Nanobody mutations against a Pseudomonas LytTR family protein

The starting design is a 113-residue nanobody (VHH), modelled against a LytTR family DNA-binding domain-containing protein from Pseudomonas. It sits with CDR2 and nearby framework against a strand and the neighbouring loops of the target. All structures and binding outcomes here are computer predictions, with nothing measured.

Target sequence: MDGITCTKGRGKPQQLPLSAFCYFKADSKYVVGFDDGGQEYLMGHLTTLKTLKDAHPELVATHRSYLAARPITAVEKAWGGGLFAKGDNFQIPISRRYAPAIRALARQN

Starting nanobody: DVQLQASGGGSVQAGGSLRLSCVASQNILSLEDMGWYRQVPGSQRERVALIYGTTLNYAGSVEGRFTISRDNAKNSIYLQMNNLKPEDSAVYYCRANKSRAYWGQGTQVTVSS

Here is the predicted structure of the unmutated complex.
């Protein structure tokens, strides 16, 4: 199985397995993957959150700009009312559209 | 089931070297990836090195000093750690991924200044 093509900093493109990432974020016209230590990996320019989710159905959308790559174990409310999905080494926002589904997943995990 | 046994930790002065070993209970060619993680008490585990097919990946803090390698005949991976620094002190864990993640028991590395 081919991995995910990505680049760290100014380095050369490399292939990493999905399990290397905690979540993905759409940032302007690019997608960025984040690992356990917060290291950012720039995805290939043809990669979108849709193409990632199509290739990896286990990814969980929490927001139009975010996919979780690890189990979500909690939903937390920030001061000011925003909801965040939390799991091992990540915390990412939840939009209102996704909130019921994400709360259900967190209870299962 | 994949069982992993990590070894090779110990105490060393800054600038020194250590080599960690991890032996798997299954043929490591059947695994999707293997790697080394480390953890300092009170913190989350972080990836140190990964083998995925022919790709080797390193955390920036260890790149150039650590080398991950594989010996298929011995069902083992290794982490050669050179020019060790006090901030490298941690419990090091071997990890393998197949249908799920499998973790070895940790081995302590302590680097004194």
């Amino acid at each position: 199985m081919d991995g995910i093509t990505c680049t760290k900093g100014r380095g050369k493109p490399q292939q990493l397995p999905l399990s290397a990432f905690c979540y993905f974020k759409a940032d302007s016209k690019y997608v960025v993957g984040f690992d356990d230590g917060g290291q950012e990996y720039l995805m290939g320019h043809l990669t979108t959150l849709k193409t990632l989710k199509d290739a990896h159905p286990e990814l969980v959308a929490t927001h139009r700009s975010y996919l979780a790559a690890r189990p979500i174990t909690a939903v937390e409310k920030a001061w000011g009312g925003g909801l965040f999905a939390k799991g091992d080494n990540f915390q990412i926002p939840i939009s209102r559209r996704y909130a019921p589904a994400i709360r259900a997943l967190a209870r299962q995990n | 089931d994949v069982q992993l046994q990590a070894s090779g930790g110990g105490s060393v002065q800054a600038g020194g070297s250590l080599r960690l070993s991890c032996v798997a209970s299954q043929n490591i060619l059947s695994l999707e990836d293997m790697g080394w993680y480390r953890q300092v008490p009170g913190s989350q585990r972080e990836r140190v090195a990964l083998i995925y097919g022919t790709t080797l990946n390193y955390a920036g803090s260890v790149e150039g000093r650590f080398t991950i390698s594989r010996d298929n005949a011995k069902n083992s991976i290794y982490l050669q750690m050179n020019n060790l620094k006090p901030e490298d002190s941690a419990v090091y864990y071997c990890r393998a991924n197949k249908s799920r993640a499998y973790w070895g028991q940790g081995t302590q590395v302590t680097v004194s200044s």

Numbering runs sequentially along each chain, without an antibody scheme. The binder's Tyr52 and Leu50 rest on target Pro17, while its Asn57 and Asp33 hydrogen-bond to polar side chains nearby. In the framework, Arg47 forms a salt bridge with target Asp35, and Glu63 with target Lys8. Each trial mutates the best binder so far, called the incumbent, and is judged against it.

Trial 1. What does K98L do, exchanging a charge for a hydrophobic side chain at a CDR3 position with no lasting target contact?

Prediction: Binding is weaker, and the model cannot place the variant reliably. The contacts offer no explanation. The starting design remains the incumbent.

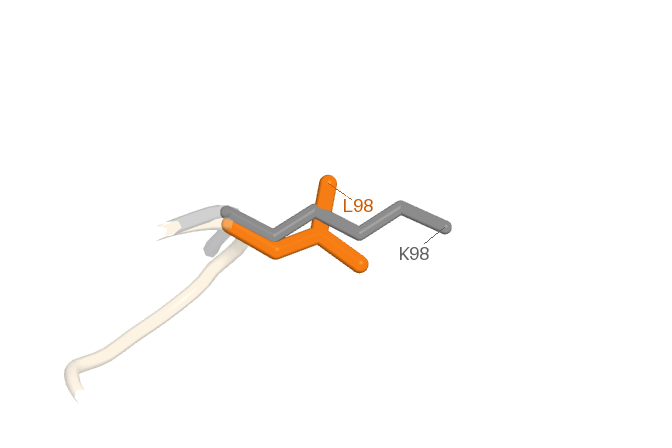
K98L, with no target residue near enough to draw; close-ups show the old side chain in gray, the new in orange and target residues in blue. In every panel, a dashed line is a polar contact in that particular model; the description keeps to bonds found in a majority of the models.

Trial 2. Tyr52 in CDR2 lies against target Gly3, Gln15, Leu16 and Pro17 and hydrogen-bonds to the Gly3 backbone. How does Y52V fare?

Prediction: Predicted affinity falls, leaving no dependable pose. Valine is probably too small to cover this patch, and it has no hydroxyl to offer the backbone. Tyr52 stays.

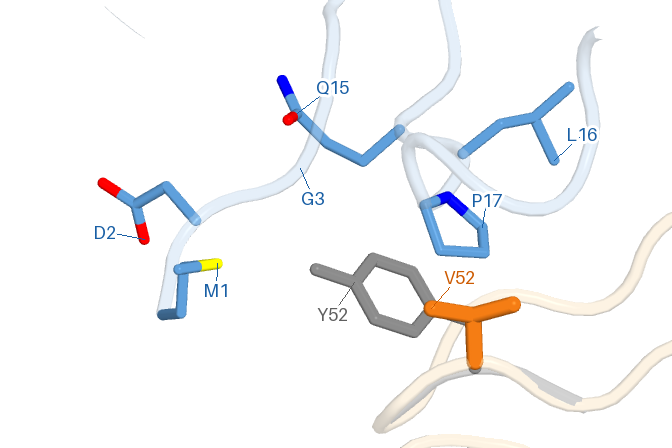
Y52V beside target Gly3, Gln15, Leu16 and Pro17.

Trial 3. What about Y52D+Y58A, replacing that same ring together with CDR2's Tyr58, whose backbone hydrogen-bonds to target Lys8?

Prediction: The pair is predicted to be deleterious, with an uncertain placement, and is dropped. Aspartate seems a poor substitute for a ring lying on proline and leucine, though either mutation could be responsible.

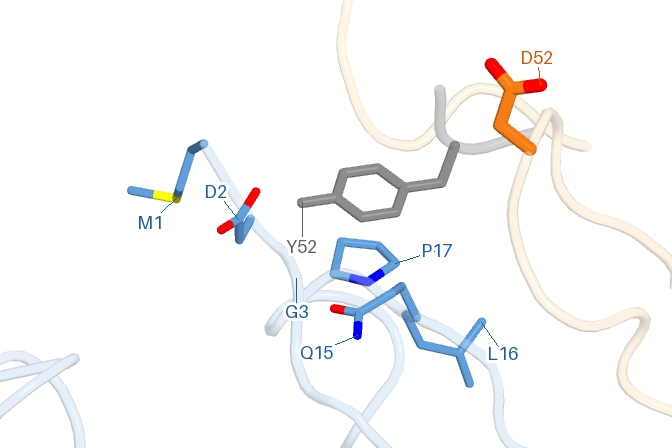
Y52D with target Gly3, Gln15, Leu16 and Pro17.

Trial 4. Ala59 in CDR2 only grazes target Lys8. What happens when A59V enlarges it?

Prediction: Predicted binding is weaker, and no convincing complex emerges. A branched side chain might disturb the neighbouring Tyr58 backbone, but so faint a contact settles little. Ala59 is retained.

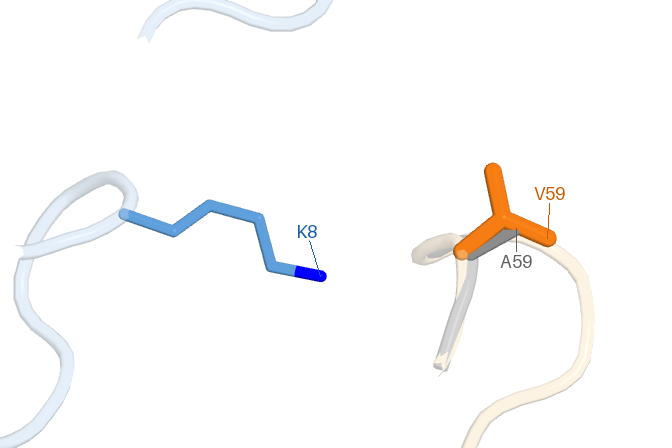
A59V next to target Lys8.

Trial 5. Asn57 in CDR2 hydrogen-bonds to target Gln14 and Tyr41 and leans on Leu16. How does another small polar residue compare, in N57T?

Prediction: The mutation is predicted to be deleterious, and the pose becomes unreliable. Threonine's hydroxyl sits closer to the backbone than asparagine's amide and may not reach the same partners. The incumbent stands.

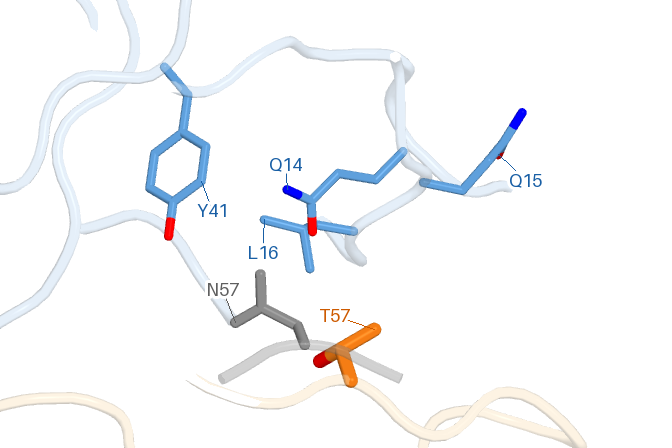
N57T among target Gln14, Gln15, Leu16 and Tyr41.

Trial 6. Thr55 in CDR2 brushes target Gln14 and Gln15, and Tyr58 meets target Lys8 through its backbone. What follows from T55V+Y58V?

Prediction: Predicted affinity drops, without a settled pose, so neither is kept. Losing a hydroxyl beside the glutamines could matter, as could losing the ring at 58; this trial cannot separate them.

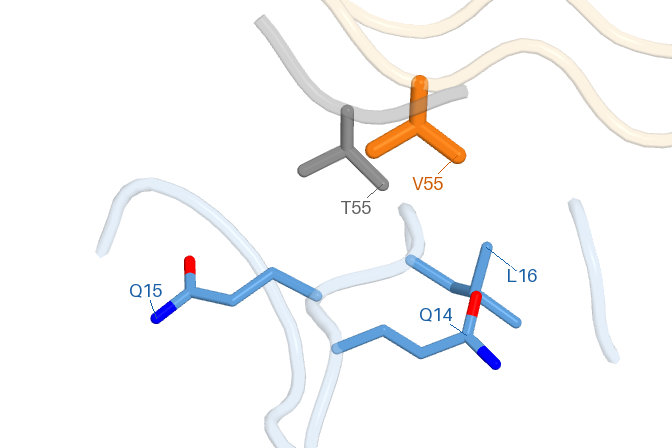
T55V near target Gln14, Gln15 and Leu16.

Trial 7. Leu29 in CDR1 makes no persistent contact with the target. What does a negative charge do here, in L29E?

Prediction: Binding comes out weaker, and the binder's position is in doubt. Nothing in the contacts accounts for it. The incumbent keeps Leu29.

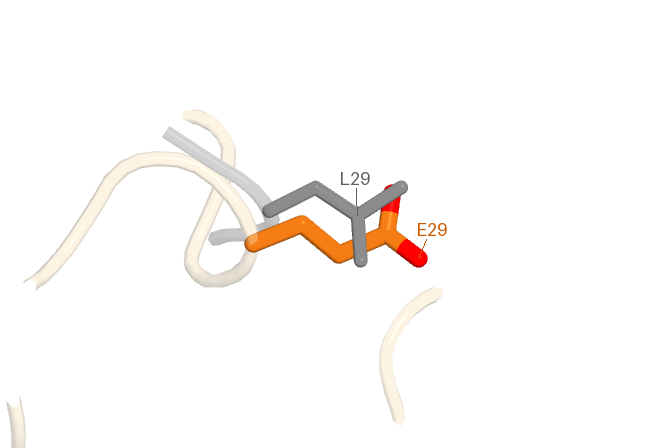
L29E, with no target residue within drawing range.

Trial 8. With the Tyr58 backbone bonded to positively charged target Lys8, how does Y58E perform?

Prediction: It is predicted to be deleterious and yields no trustworthy pose. Glutamate has the same backbone groups, so the tyrosine ring may help hold this segment in position. Tyr58 remains.

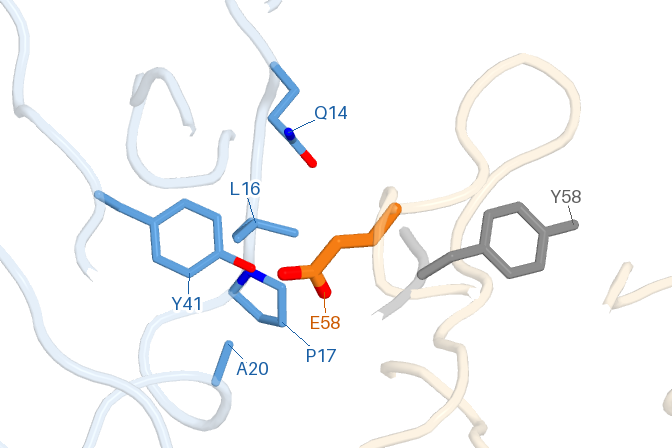
Y58E with target Gln14, Leu16, Pro17, Ala20 and Tyr41.

Trial 9. Asn57 touches greasy Leu16 as well as polar Gln14 and Tyr41 on the target. What does the hydrophobic N57I make of this mixed site?

Prediction: Predicted affinity declines, and the model finds no firm placement. Isoleucine's side chain cannot hydrogen-bond; together with threonine, it suggests the site needs a polar group at the right reach. The mutation is discarded.

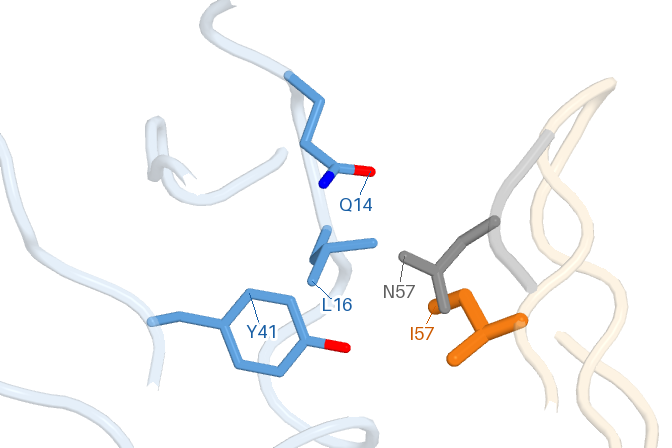
N57I facing target Gln14, Leu16 and Tyr41.

Trial 10. Tyr52 covers the target patch around Pro17, while Asn97 in CDR3 scarcely reaches target Ser19. What is the effect of Y52R+N97S?

Prediction: Weaker binding is predicted, with the arrangement unresolved. Flexible, charged arginine may fit the patch less well than a rigid ring, though the serine's share is unknown. Both are set aside.

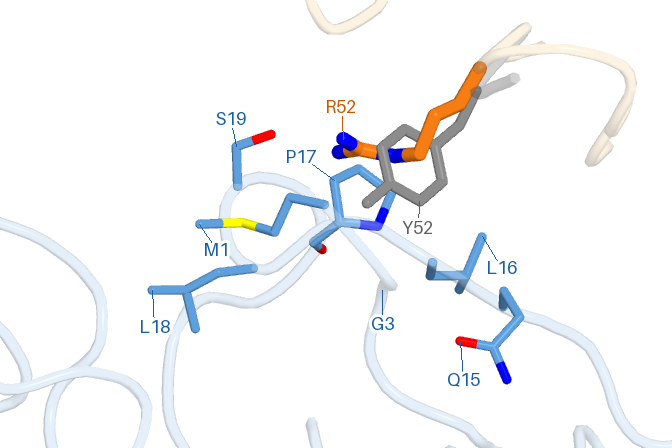
Y52R alongside target Gly3, Gln15, Leu16 and Pro17.

Trial 11. Leu50 and Tyr52, both in CDR2, press on target Pro17. How does L50Q+Y52K change matters?

Prediction: The combination is predicted to be deleterious, and no credible pose results. Proline's hydrocarbon ring plausibly prefers nonpolar neighbours, but the two effects are entangled. The starting design is still the incumbent.

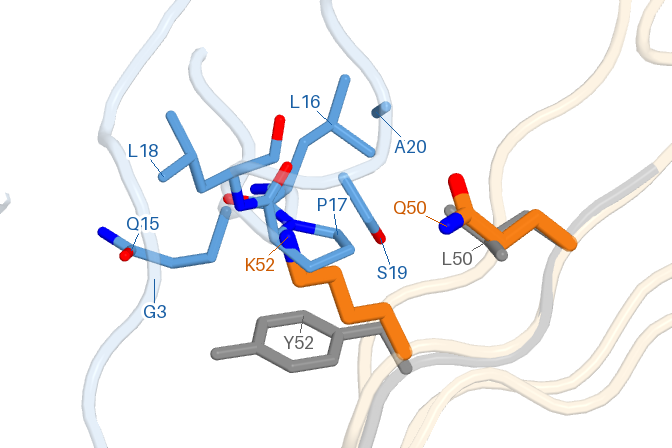
L50Q+Y52K around target Gln15, Leu16 and Pro17.

Trial 12. Asn97 sits at the fringe of the interface, just skimming target Ser19. What comes of an aromatic ring there, in N97F?

Prediction: Predicted binding is stronger, and this variant becomes the incumbent. Phe97 rests against target Ser19 and Arg70, and the pose shifts. Binder Arg47 gains contacts with target Gln14 and Leu16 but loses its bond to the Ala20 backbone. Binder Gln44 moves from target Asn89 to Gly38, and binder Asp33 leaves target Pro17. The gain may reflect the ring's added surface, the repositioning, or both.

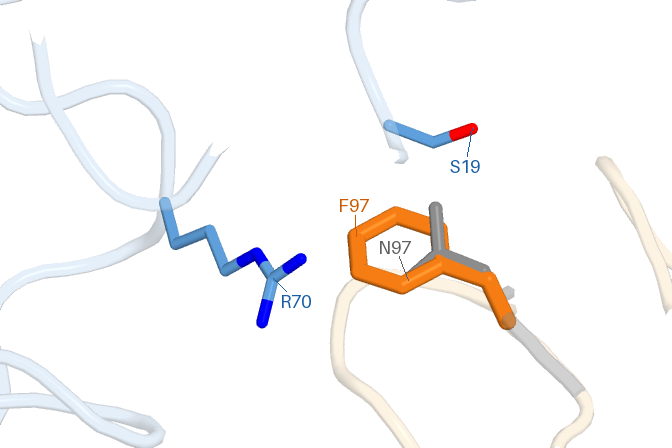
N97F beside target Ser19 and Arg70.

Trial 13. Gly53 in CDR2 has no regular target partner. Asn57 now hydrogen-bonds to target Gln14 and the Gln15 backbone and touches Leu16. What does G53K+N57D bring?

Prediction: Predicted affinity rises, and both mutations enter the incumbent. Asp57 forms a salt bridge with target Lys8, hydrogen-bonds to Gln14 and Tyr41, and nestles against Leu16 and Tyr41. Lys53 only brushes target Met1 and Asp2. The pose shifts again: binder Asp33 and Gln44 regain their earlier partners, Arg47 gives up its new ones, and the Arg45 backbone bonds to target Asn89. The salt bridge is a plausible cause, but this trial alone cannot assign credit.

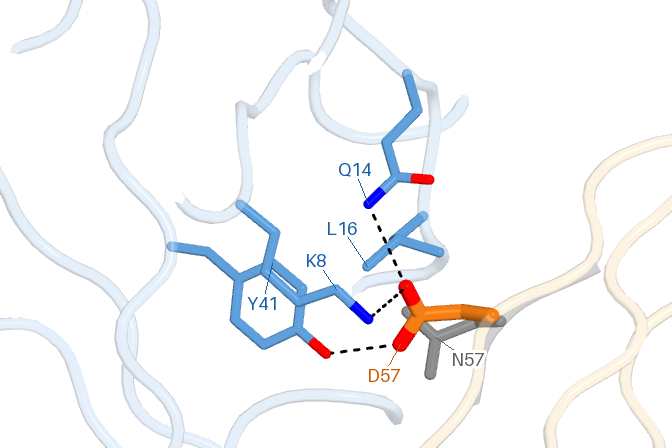
N57D among target Lys8, Gln14, Leu16 and Tyr41.

Trial 14. Asp57 pairs with target Lys8, and Phe97 lies on target Ser19. What if D57N+F97N returns both to asparagine?

Prediction: The double reversion is predicted to be deleterious and is not adopted. Asn57 still bonds to target Gln14 and Tyr41, but the salt bridge disappears, as does the bond from binder Arg47 to target Tyr41. Asn97 hardly meets target Ser19. Either reversion might explain the loss.

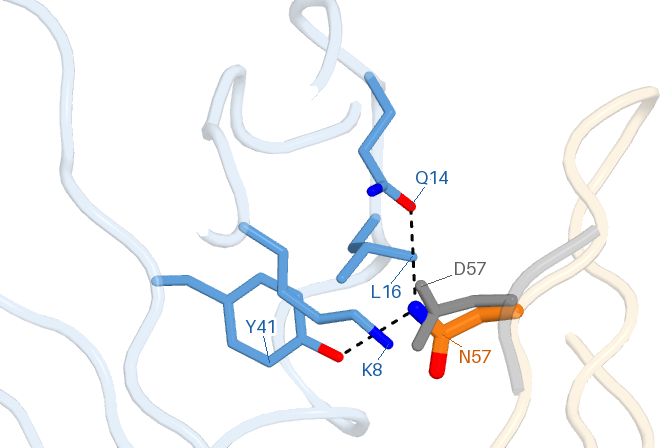
D57N with target Lys8, Gln14, Leu16 and Tyr41.

Trial 15. What does F97N do by itself, taking the ring off target Ser19 while Asp57 stays?

Prediction: It is predicted to be neutral, so the incumbent keeps Phe97. Asn97 now hydrogen-bonds to target Ser19, perhaps compensating for the lost packing. This variant differs from that of trial 14 only at position 57, which points to aspartate's charge as an advantage there.

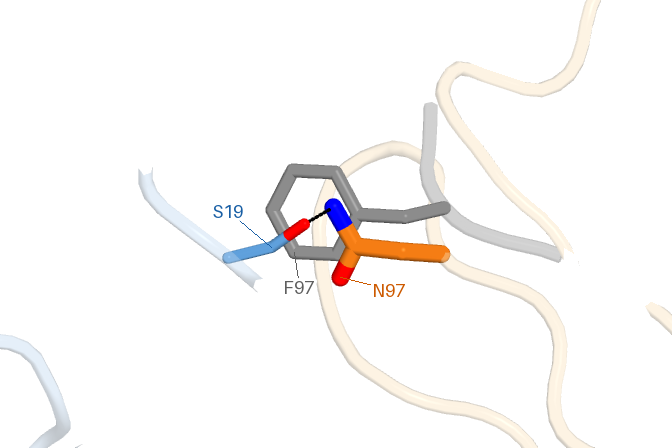
F97N next to target Ser19.

Trial 16. Leu50 contacts target Pro17, and the Tyr58 backbone holds target Lys8. How does L50M+Y58R fare?

Prediction: Predicted binding is much weaker, with no reliable pose, and the incumbent holds. Arginine could be repelled by target Lys8, but glutamate also did poorly at 58, so losing the ring is the more consistent explanation. Methionine's contribution is not isolated.

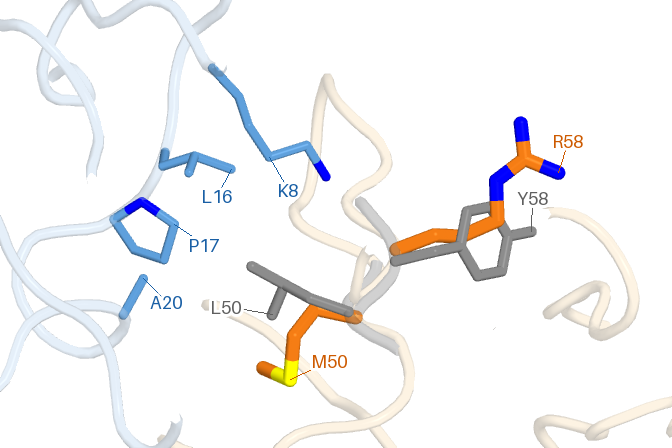
L50M+Y58R near target Lys8, Leu16, Pro17 and Ala20.

Trial 17. Asp57 engages target Lys8, Gln14, Leu16 and Tyr41. What happens when D57G removes its side chain?

Prediction: Predicted affinity falls sharply, and the complex is no longer well defined. Glycine offers no charge, side-chain hydrogen bonds or bulk, and may also loosen the loop. Asp57 stays.

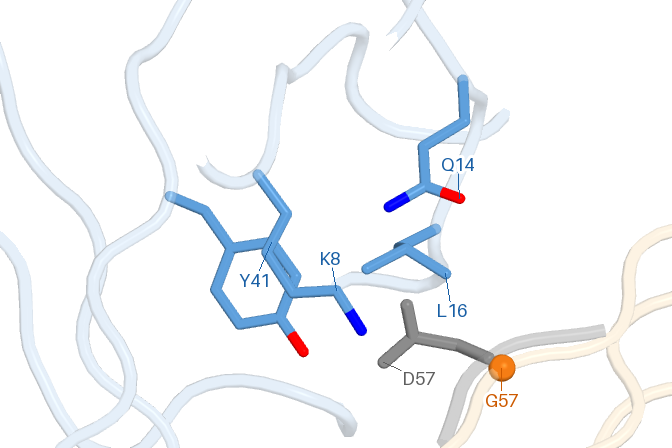
D57G opposite target Lys8, Gln14, Leu16 and Tyr41.

Trial 18. Asp33 in CDR1 touches target Pro17 and hydrogen-bonds to Ser19, while Tyr52 spans target Gly3 and Gln15 to Pro17. What does D33W+Y52R do?

Prediction: The pair is predicted to be strongly deleterious, leaving the placement uncertain, and is rejected. Tryptophan may crowd a compact polar contact, but every variant lacking Tyr52 has lost ground, so that replacement could suffice.

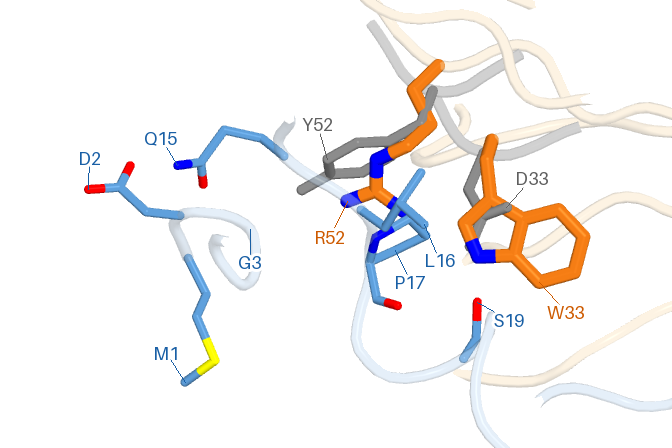
D33W+Y52R with target Gly3, Gln15, Leu16, Pro17 and Ser19.

Trial 19. Leu29 still has no stable target contact. What does L29E do in a binder carrying Lys53, Asp57 and Phe97?

Prediction: Here it is predicted to be beneficial, and it joins the incumbent. Glu29 itself makes no steady contact. Elsewhere, binder Tyr37 settles against target Asp36, and binder Arg45 gains a salt bridge with target Asp88 while approaching the like charge of Arg70. The effect appears indirect, and the contacts do not show how it arises. Compared with trial 7, the same mutation has the opposite outcome in a different background.

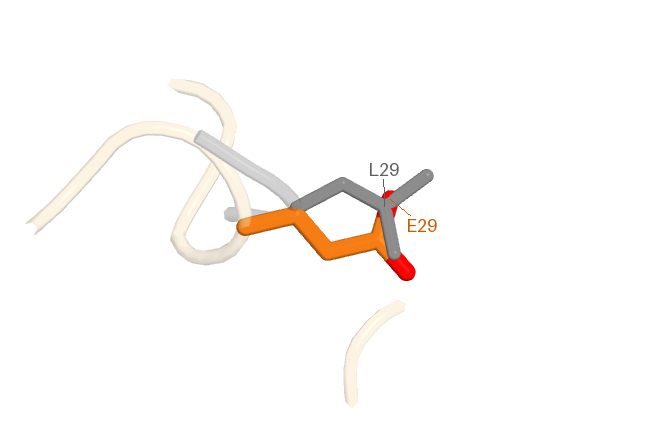
L29E, with no target residue close enough to show.

The best design overall carries L29E+G53K+N57D+N97F. Its predicted binding is far stronger than the starting design's, and its interface is modelled with confidence.

Final nanobody: DVQLQASGGGSVQAGGSLRLSCVASQNIESLEDMGWYRQVPGSQRERVALIYKTTLDYAGSVEGRFTISRDNAKNSIYLQMNNLKPEDSAVYYCRAFKSRAYWGQGTQVTVSS

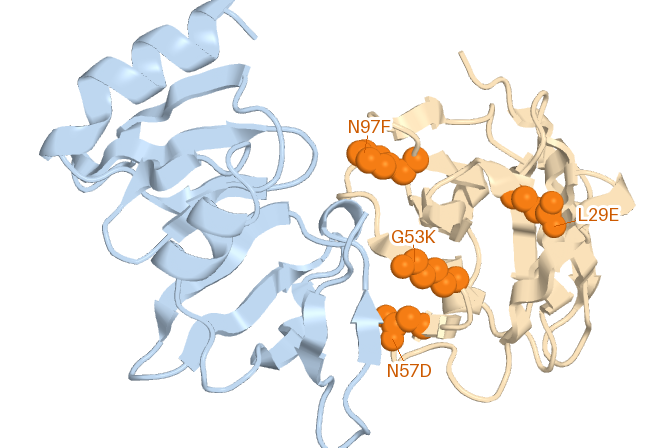
The whole final complex, with the target in pale blue, the binder in pale orange and side chains that differ from the start as orange spheres.

What, then, does this target want from a binder? The predictions favor a CDR2 with tyrosine at 52, covering target Gly3 and Gln15 to Pro17, and aspartate at 57, pairing with target Lys8 while hydrogen-bonding to Gln14 and Tyr41. They also favor keeping Tyr58 and a small residue at 59. Leu50 and Asp33 flank target Pro17, though neither was mutated alone.

The final model also draws on the binder's framework, which no trial varied: Arg47, Arg45 and Glu63 form salt bridges with target Asp35, Asp88 and Lys8, respectively. Near target Ser19, position 97 accepts phenylalanine or asparagine once Lys53 and Asp57 are present. Glu29 is favored only in the later background, and Lys53 has no demonstrated benefit of its own.

The predictions argue against small or charged replacements for Tyr52, against giving up the ring at 58, against threonine, isoleucine or glycine at 57, and against leucine at 98.